Q: What chemical problem does this site on fumarate hydratase from Enterobacterales pose?

A: The surface is mostly helical, with alanines, valines and leucines set among charged side chains. A binder has to cover the nonpolar patches while accommodating charges of both signs. Every structure and binding effect discussed here is computed, not measured.

Q: The binder is an antibody Fv, numbered sequentially along each chain, and these are the sequences.

Target: MDTDDQRREQVDQEVGCAVRRLIEENKAIDRDHLVAMLQLIQRDEAGTPREAALAAAAQLVALGK

Starting design: VH: QVQLVQSGAEVKKPGSSVKVSCKASGGTFGFYLFGWVRQAPGQGLEWMGVIYPSYDLIDYPQRFQGRVTITADESTATAYMELRSLRSDDTAVYYCARPEIDFDTNKWSAYWGQGTLVTVSS VL: DIQMTQSPSSLSASVGDRVTITCRASDMVYRFLNWYQHKPGEAPKLLIYSADTLETGVPSRFSGSGSGTDFTLTINNLQPEDFATYYCQQDYDYPSSFGGGTKVEIK

Predicted starting complex, target first:
């Protein structure tokens, strides 16, 4: 698995994690809620290895319609 | 470290089209966005559109819908922006830009091409 | 689409001054707000991303603040090299968009 595939997998995992969090919190699953959740997790993970993937995940979801 | 090199300046007639290239070296090509921005003389920066090659996502502002096509070629690490039906007010410097977060340092970077002057004159 | 309203459109200041530039989004952009410096003949330079985080190599006299819809760029101790046009950009809701720019002129 090359570096691009590894980073994509990490980003996809963070999107899935954020969706799981929305479900657990009984929040709607839509673009705005997902971006907000990813940003919340990213701030909690500042300085950790997950921060990069969370930031990239938020950017990916923000691009979506 | 990513470097973006754009194709050279062009002079075009009204009604024609232009295709500007942006070759990336360093980093991963398909993972991050490639954005296109222009600046006409005396004007501010104007967003033209984006491609996210790894997810095959493309988006354009309404004012360019139907006139712009943004593509990417992973085999050559090159993004393209084509603007059709050129008018004199399309005279501008066109930039490609690539935001990238460094997974080792968690630092955000934005890499910009050197700009491509496109002049549209009768 | 989200419109970014930037003010002032221009300002004049002396070396050593503190200047403040504001940017307002027409709808929520959370912290997806970047600040760029642009000088004639050069590509735009990222100064601040995520509203308040300085890009590597940017002097600490630059700072950003805000979230949601209202954002501020502050330049403390203005230097001759800070003569430029400054743009805010939202990258939350695509298509992305820039503010109209603020030209900072040194007296």
């Amino acid at each position: 698995m090359d570096t691009d595939d590894q980073r994509r997998e990490q980003v996809d995992q963070e999107v899935g994690c954020a969706v799981r969090r929305l479900i657990e919190e009984n929040k709607a699953i839509d673009r705005d809620h997902l971006v907000a959740m990813l940003q919340l997790i990213q701030r909690d993970e500042a300085g950790t290895p997950r921060e990069a993937a969370l930031a990239a995940a938020a950017q990916l979801v923000a691009l979506g319609k | 470290q990513v470097q973006l090199v754009q194709s050279g300046a062009e002079v075009k007639k009204p009604g024609s089209s232009v295709k500007v290239s942006c070759k990336a070296s360093g980093g991963t090509f398909g993972f991050y966005l490639f954005g296109w921005v222009r600046q006409a003389p005396g004007q501010g920066l104007e967003w033209m559109g984006v491609i996210y090659p790894s997810y095959d996502l493309i988006d354009y502002p309404q004012r360019f819908q139907g006139r712009v096509t943004i593509t990417a070629d992973e085999s050559t690490a090159t993004a393209y922006m084509e603007l059709r039906s050129l008018r004199s007010d399309d005279t501008a410097v066109y930039y490609c830009a690539r935001p990238e977060i460094d997974f080792d340092t968690n630092k955000w970077s934005a890499y910009w091409g050197q700009g491509t002057l496109v002049t549209v004159s009768s | 689409d989200i419109q970014m309203t930037q003010s002032p459109s221009s300002l004049s200041a002396s070396v050593g001054d503190r200047v403040t530039i504001t940017c307002r989004a027409s709808d929520m952009v959370y912290r997806f707000l970047n600040w760029y410096q642009h000088k004639p003949g050069e590509a735009p330079k990222l100064l601040i991303y995520s509203a308040d985080t300085l890009e590597t190599g940017v002097p600490s006299r630059f700072s950003g603040s805000g979230s949601g819809t209202d954002f501020t760029l502050t330049i403390n101790n203005l230097q001759p090299e800070d003569f430029a046009t400054y743009y805010c950009q939202q990258d939350y809701d695509y298509p992305s968009s820039f503010g109209g720019g603020t030209k900072v002129e040194i007296k």

The opening round is heavy F to R at position 31, in CDR-H1, where F31 lies against target R7, R8, V11 and A56. Is the variant a stronger or weaker binder?

A: Neither; it is predicted to bind equivalently. The arginine forms salt bridges with target D2 and D5 and touches D4, but sits near the like-charged R8, which loses its hydrogen bond to heavy S54. Gains and losses may cancel.

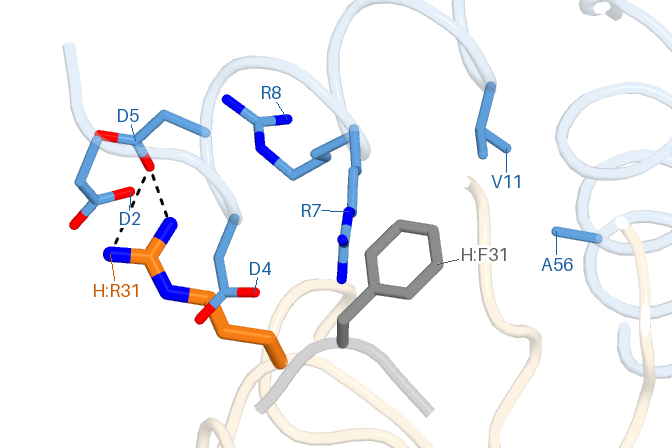
Heavy F to R at position 31 near target D2, D5 and R8, with the old side chain gray, the new one orange and target residues blue. These views use one predicted model apiece and draw its polar contacts as dashes; only those that persist from model to model count as bonds in the text.

Q: Heavy L33 contacts target Q59, and heavy F103, in CDR-H3, covers R7, A52 and A53. Does L to I at position 33, with F to I at position 103, compromise binding?

A: Yes, in the prediction. No reliable pose emerges. Isoleucine may cover less surface than the ring, but either substitution could be responsible.

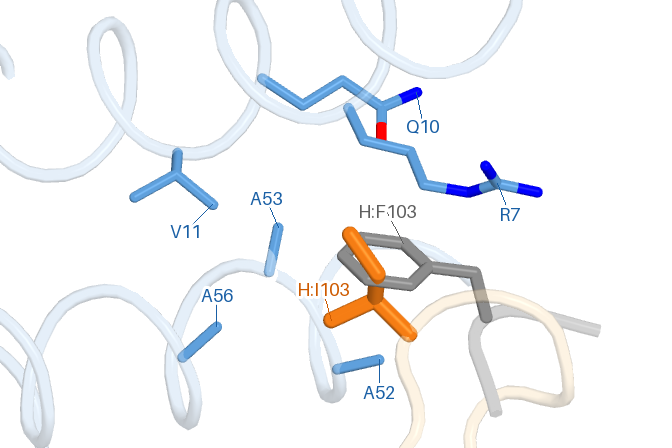
Heavy F to I at position 103, with target R7, A52 and A53.

Q: Does heavy T to G at position 28 improve binding? T28, in CDR-H1, rests on target D4.

A: No, predicted binding is worse, and the pose is uncertain. Glycine removes the side chain and may make the loop too flexible.

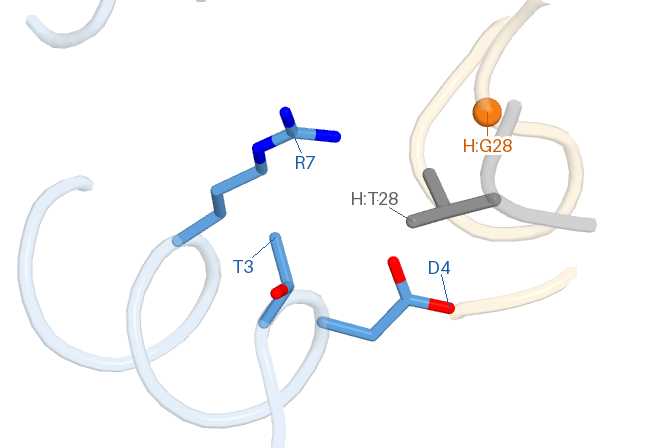
Heavy T to G at position 28, with target T3, D4 and R7.

Q: Heavy T105, in CDR-H3, has no lasting contact with the target. With T to K at position 105, is binding tightened or loosened?

A: Seemingly neither, as modelled. That would fit a position away from the interface, though the lysine cannot be placed with confidence.

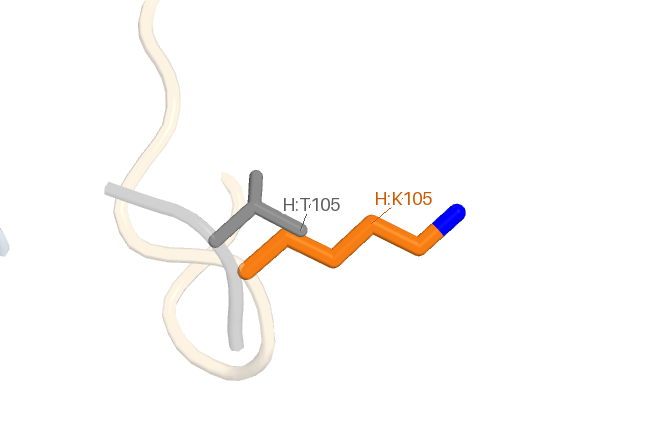
Heavy T to K at position 105, with no target residue close enough to draw.

Q: Heavy D59 forms a salt bridge with target K65, and heavy I101 touches A52. How does D to E at position 59, with I to S at position 101, fare?

A: It is predicted to fare worse, with no dependable pose. The longer acid might misalign the bridge, or serine might suit the nonpolar patch poorly; this round cannot separate them.

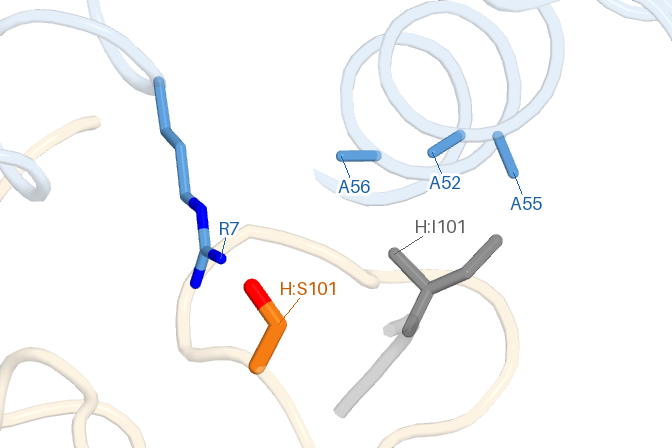
Heavy I to S at position 101, laid onto the earlier pose near target A52, A55 and A56.

Q: Heavy Y55, in CDR-H2, contacts target R8 and L60 and hydrogen-bonds to D12. Light R31 sits near the like-charged target R43. Do heavy Y to T at position 55 and light R to Y at position 31 make a stronger or weaker binder?

A: A weaker one, by prediction, and its placement is unclear. Losing the tyrosine's reach could outweigh any relief of repulsion, but neither substitution is tested alone.

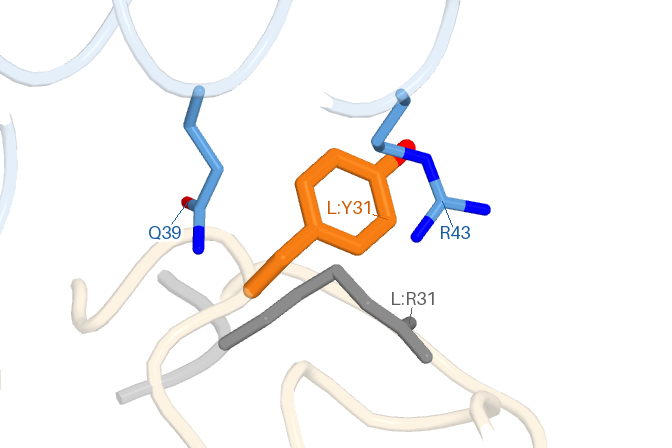
Light R to Y at position 31, with target Q39 and R43.

Q: Heavy N106 hydrogen-bonds to the backbone of target T48 and A52 and lies against E51. Does N to D at position 106 compromise binding?

A: Yes, it is expected to, and no trustworthy pose results. Aspartate lacks the amide's hydrogen-bond donor and would probably bring negative charge close to E51.

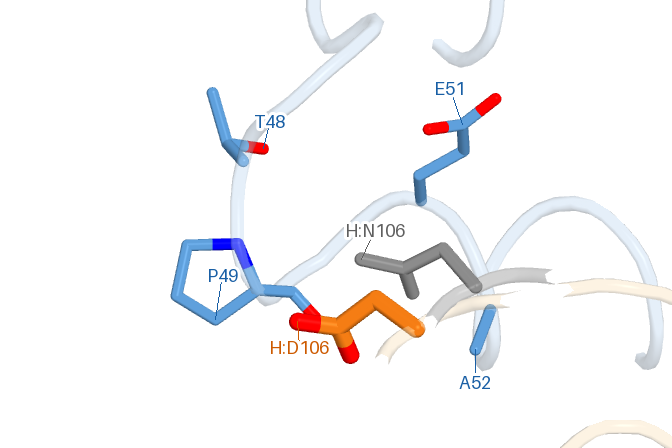
Heavy N to D at position 106, with target T48, E51 and A52.

Q: Heavy Y32 only grazes target Q59. Does Y to F at position 32 improve binding?

A: No, computed binding stays about the same. The ring now meets target A56, and the hydroxyl appears dispensable.

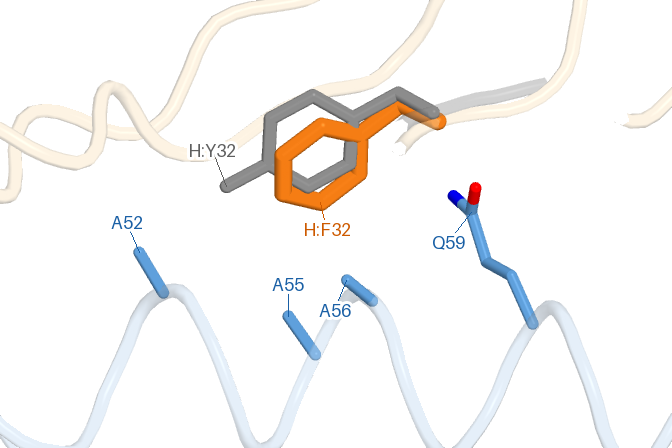
Heavy Y to F at position 32 near target A56 and Q59, with the old binder laid onto the new pose.

Q: Heavy F31 and F103 both touch target R7, with F31 also on V11 and F103 on A52 and A53. With F to Y at position 31 and F to W at position 103, is binding tightened or loosened?

A: Neither, judging by the model. Tyrosine keeps the old contacts and tryptophan adds target Q10 and V11, but heavy S54 loses its hydrogen bond to R8. The larger rings seem tolerated together, so the starting design remains the current lead.

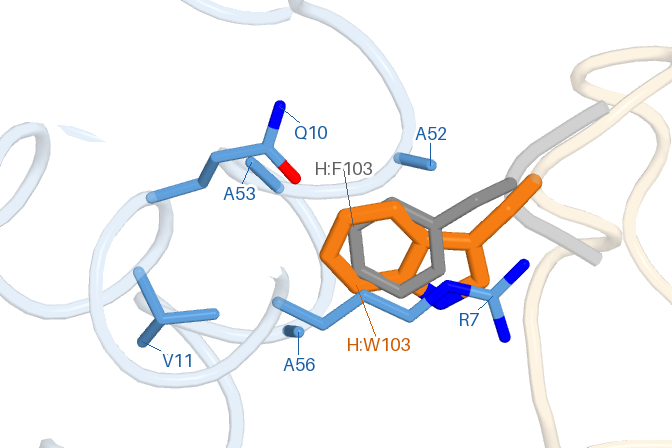
Heavy F to W at position 103, with target R7, Q10, V11, A52 and A53.

Q: Heavy P99, at the base of CDR-H3, brushes target Q59. How does P to G at position 99 fare?

A: It is predicted to fare better and becomes the current lead. Glycine makes no steady contact itself. Heavy F31 shifts from target R7, R8 and V11 to Q59 and L60, and light F32 also reaches Q59. Removing proline's constraint may let the surrounding loops settle differently.

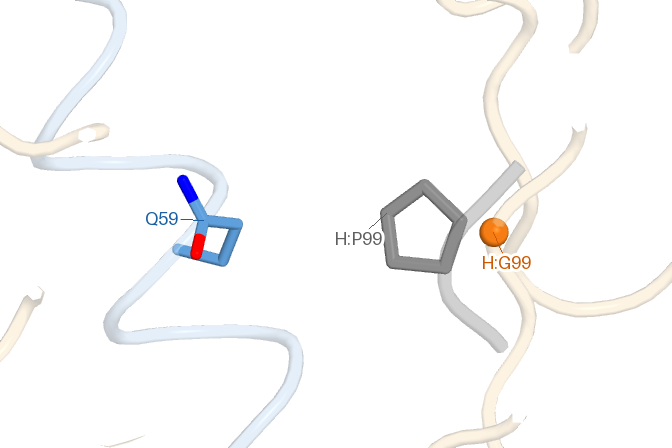
Heavy P to G at position 99, with target Q59.

Q: In this lead, heavy F29 touches target D4, while heavy E100 makes no persistent contact. Do F to S at position 29 and E to D at position 100 give a stronger or weaker binder?

A: Neither; predicted binding is equivalent, and the lead stands. Serine skims target D4 and R7, aspartate stays clear, and heavy F31 returns to R7, R8 and V11. That return suggests F31's shift is not essential to the previous gain.

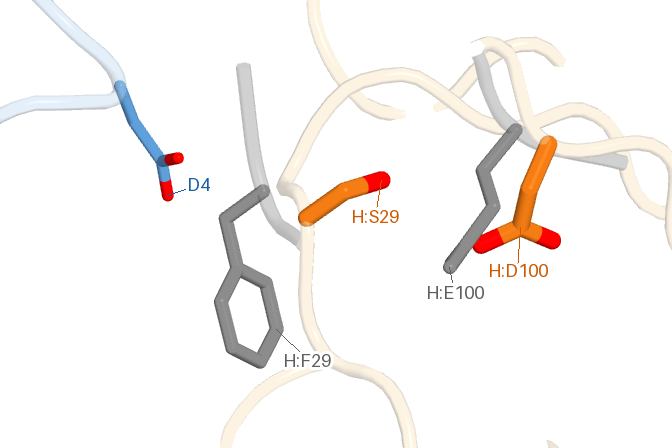
Heavy F to S at position 29 and E to D at position 100, with target D4.

Q: Heavy Y55 now lies against target R8 and L60. Does Y to W at position 55 compromise binding?

A: Yes, according to the prediction. Tryptophan keeps those contacts, adds V11 and hydrogen-bonds to D12, while heavy F31 loses L60. The bulkier ring might crowd its neighbour, but the contacts do not clearly explain the decline.

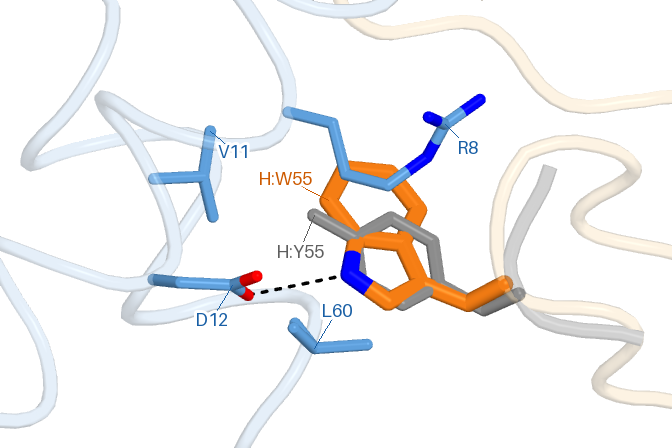
Heavy Y to W at position 55, with target R8, V11, D12 and L60.

Q: Heavy Y52 contacts target Q59 and L63, and heavy W108 also meets Q59. Does Y to Q at position 52, with W to Y at position 108, improve binding?

A: Yes, predicted binding goes up, and both join G99 in the current lead. Glutamine keeps L63, while tyrosine scarcely reaches Q59. Heavy L33 takes over on Q59 as heavy F31 and light F32 leave it. F31 trades L60 for V11, and heavy F29 gains a backbone hydrogen bond with R7. Less bulk around Q59 may help, though neither substitution earns the credit alone.

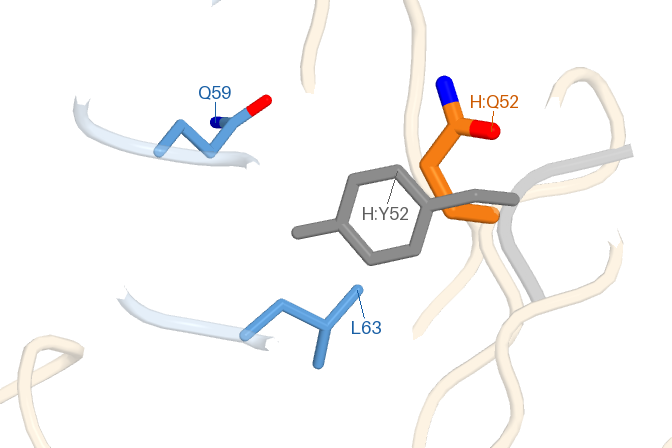
Heavy Y to Q at position 52, with target Q59 and L63.

Q: Light Y30, in CDR-L1, makes glancing contact with target D32, A36 and Q39. With Y to A at position 30, is binding tightened or loosened?

A: Tightened greatly, by the look of the prediction, so this becomes the current lead. Alanine just brushes Q39. Light F32 regains Q59 and heavy Y55 packs against D12, although heavy F29 and N106 lose hydrogen bonds to R7 and T48, respectively. The ring may have hindered seating, but these contacts hardly explain so large a gain.

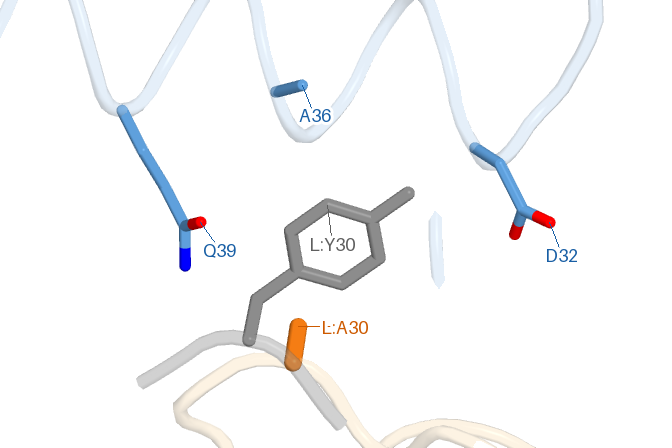
Light Y to A at position 30, with target D32, A36 and Q39.

Q: Heavy L57, in CDR-H2, rests against target L63. How does L to G at position 57 fare?

A: Far worse, as predicted by the model, and the lead stands. Glycine hardly reaches L63, and light Y92 loses target A62, although heavy F29 picks up D4. The leucine pairing probably anchors this end of the interface.

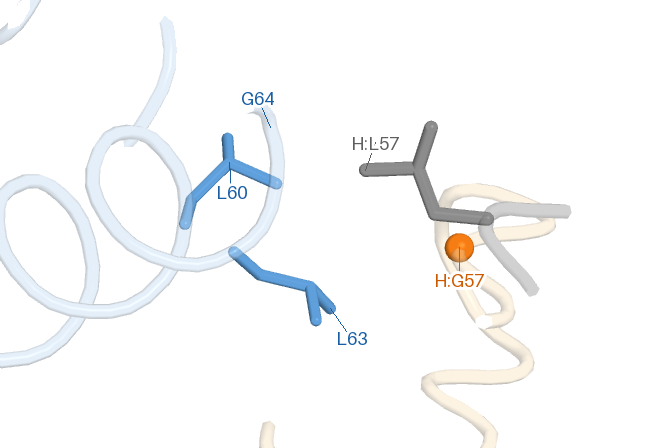
Heavy L to G at position 57, with target L60, L63 and G64.

Q: Which design is best overall?

A: It carries heavy P to G at position 99, Y to Q at position 52 and W to Y at position 108, plus light Y to A at position 30. It is predicted to bind far better than the start, with a confidently modelled interface.

Final design: VH: QVQLVQSGAEVKKPGSSVKVSCKASGGTFGFYLFGWVRQAPGQGLEWMGVIQPSYDLIDYPQRFQGRVTITADESTATAYMELRSLRSDDTAVYYCARGEIDFDTNKYSAYWGQGTLVTVSS VL: DIQMTQSPSSLSASVGDRVTITCRASDMVARFLNWYQHKPGEAPKLLIYSADTLETGVPSRFSGSGSGTDFTLTINNLQPEDFATYYCQQDYDYPSSFGGGTKVEIK

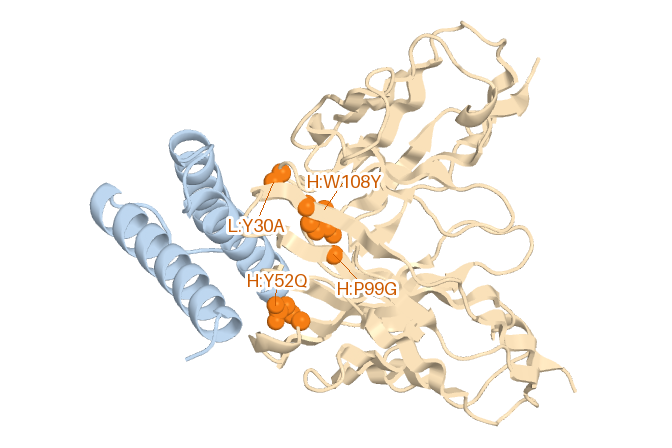
The final complex, with the target pale blue, the binder pale orange and side chains that differ from the start as orange spheres.

Q: What does this target want from a binder?

A: The predictions favor nonpolar cover on its helices: heavy L57 on target L63, and heavy F31, I101 and F103 across V11, A52 and A56, although position 31 also tolerates arginine. Light F32, Y92 and Y94 extend that cover over V35, A62 and L63.

Among polar contacts, they favor tyrosine at heavy 55 beside target R8 and D12, and a neutral amide at heavy 106 beside E51. The salt bridges from heavy D59 to target K65 and light D93 to target R31 persist, though neither is tested alone.

Elsewhere they favor less bulk: alanine at light 30, glycine at heavy 99, and the smaller pair at heavy 52 and 108. They disfavor glycine at heavy 28 and especially 57, aspartate at heavy 106, and tryptophan at heavy 55, despite its added contacts.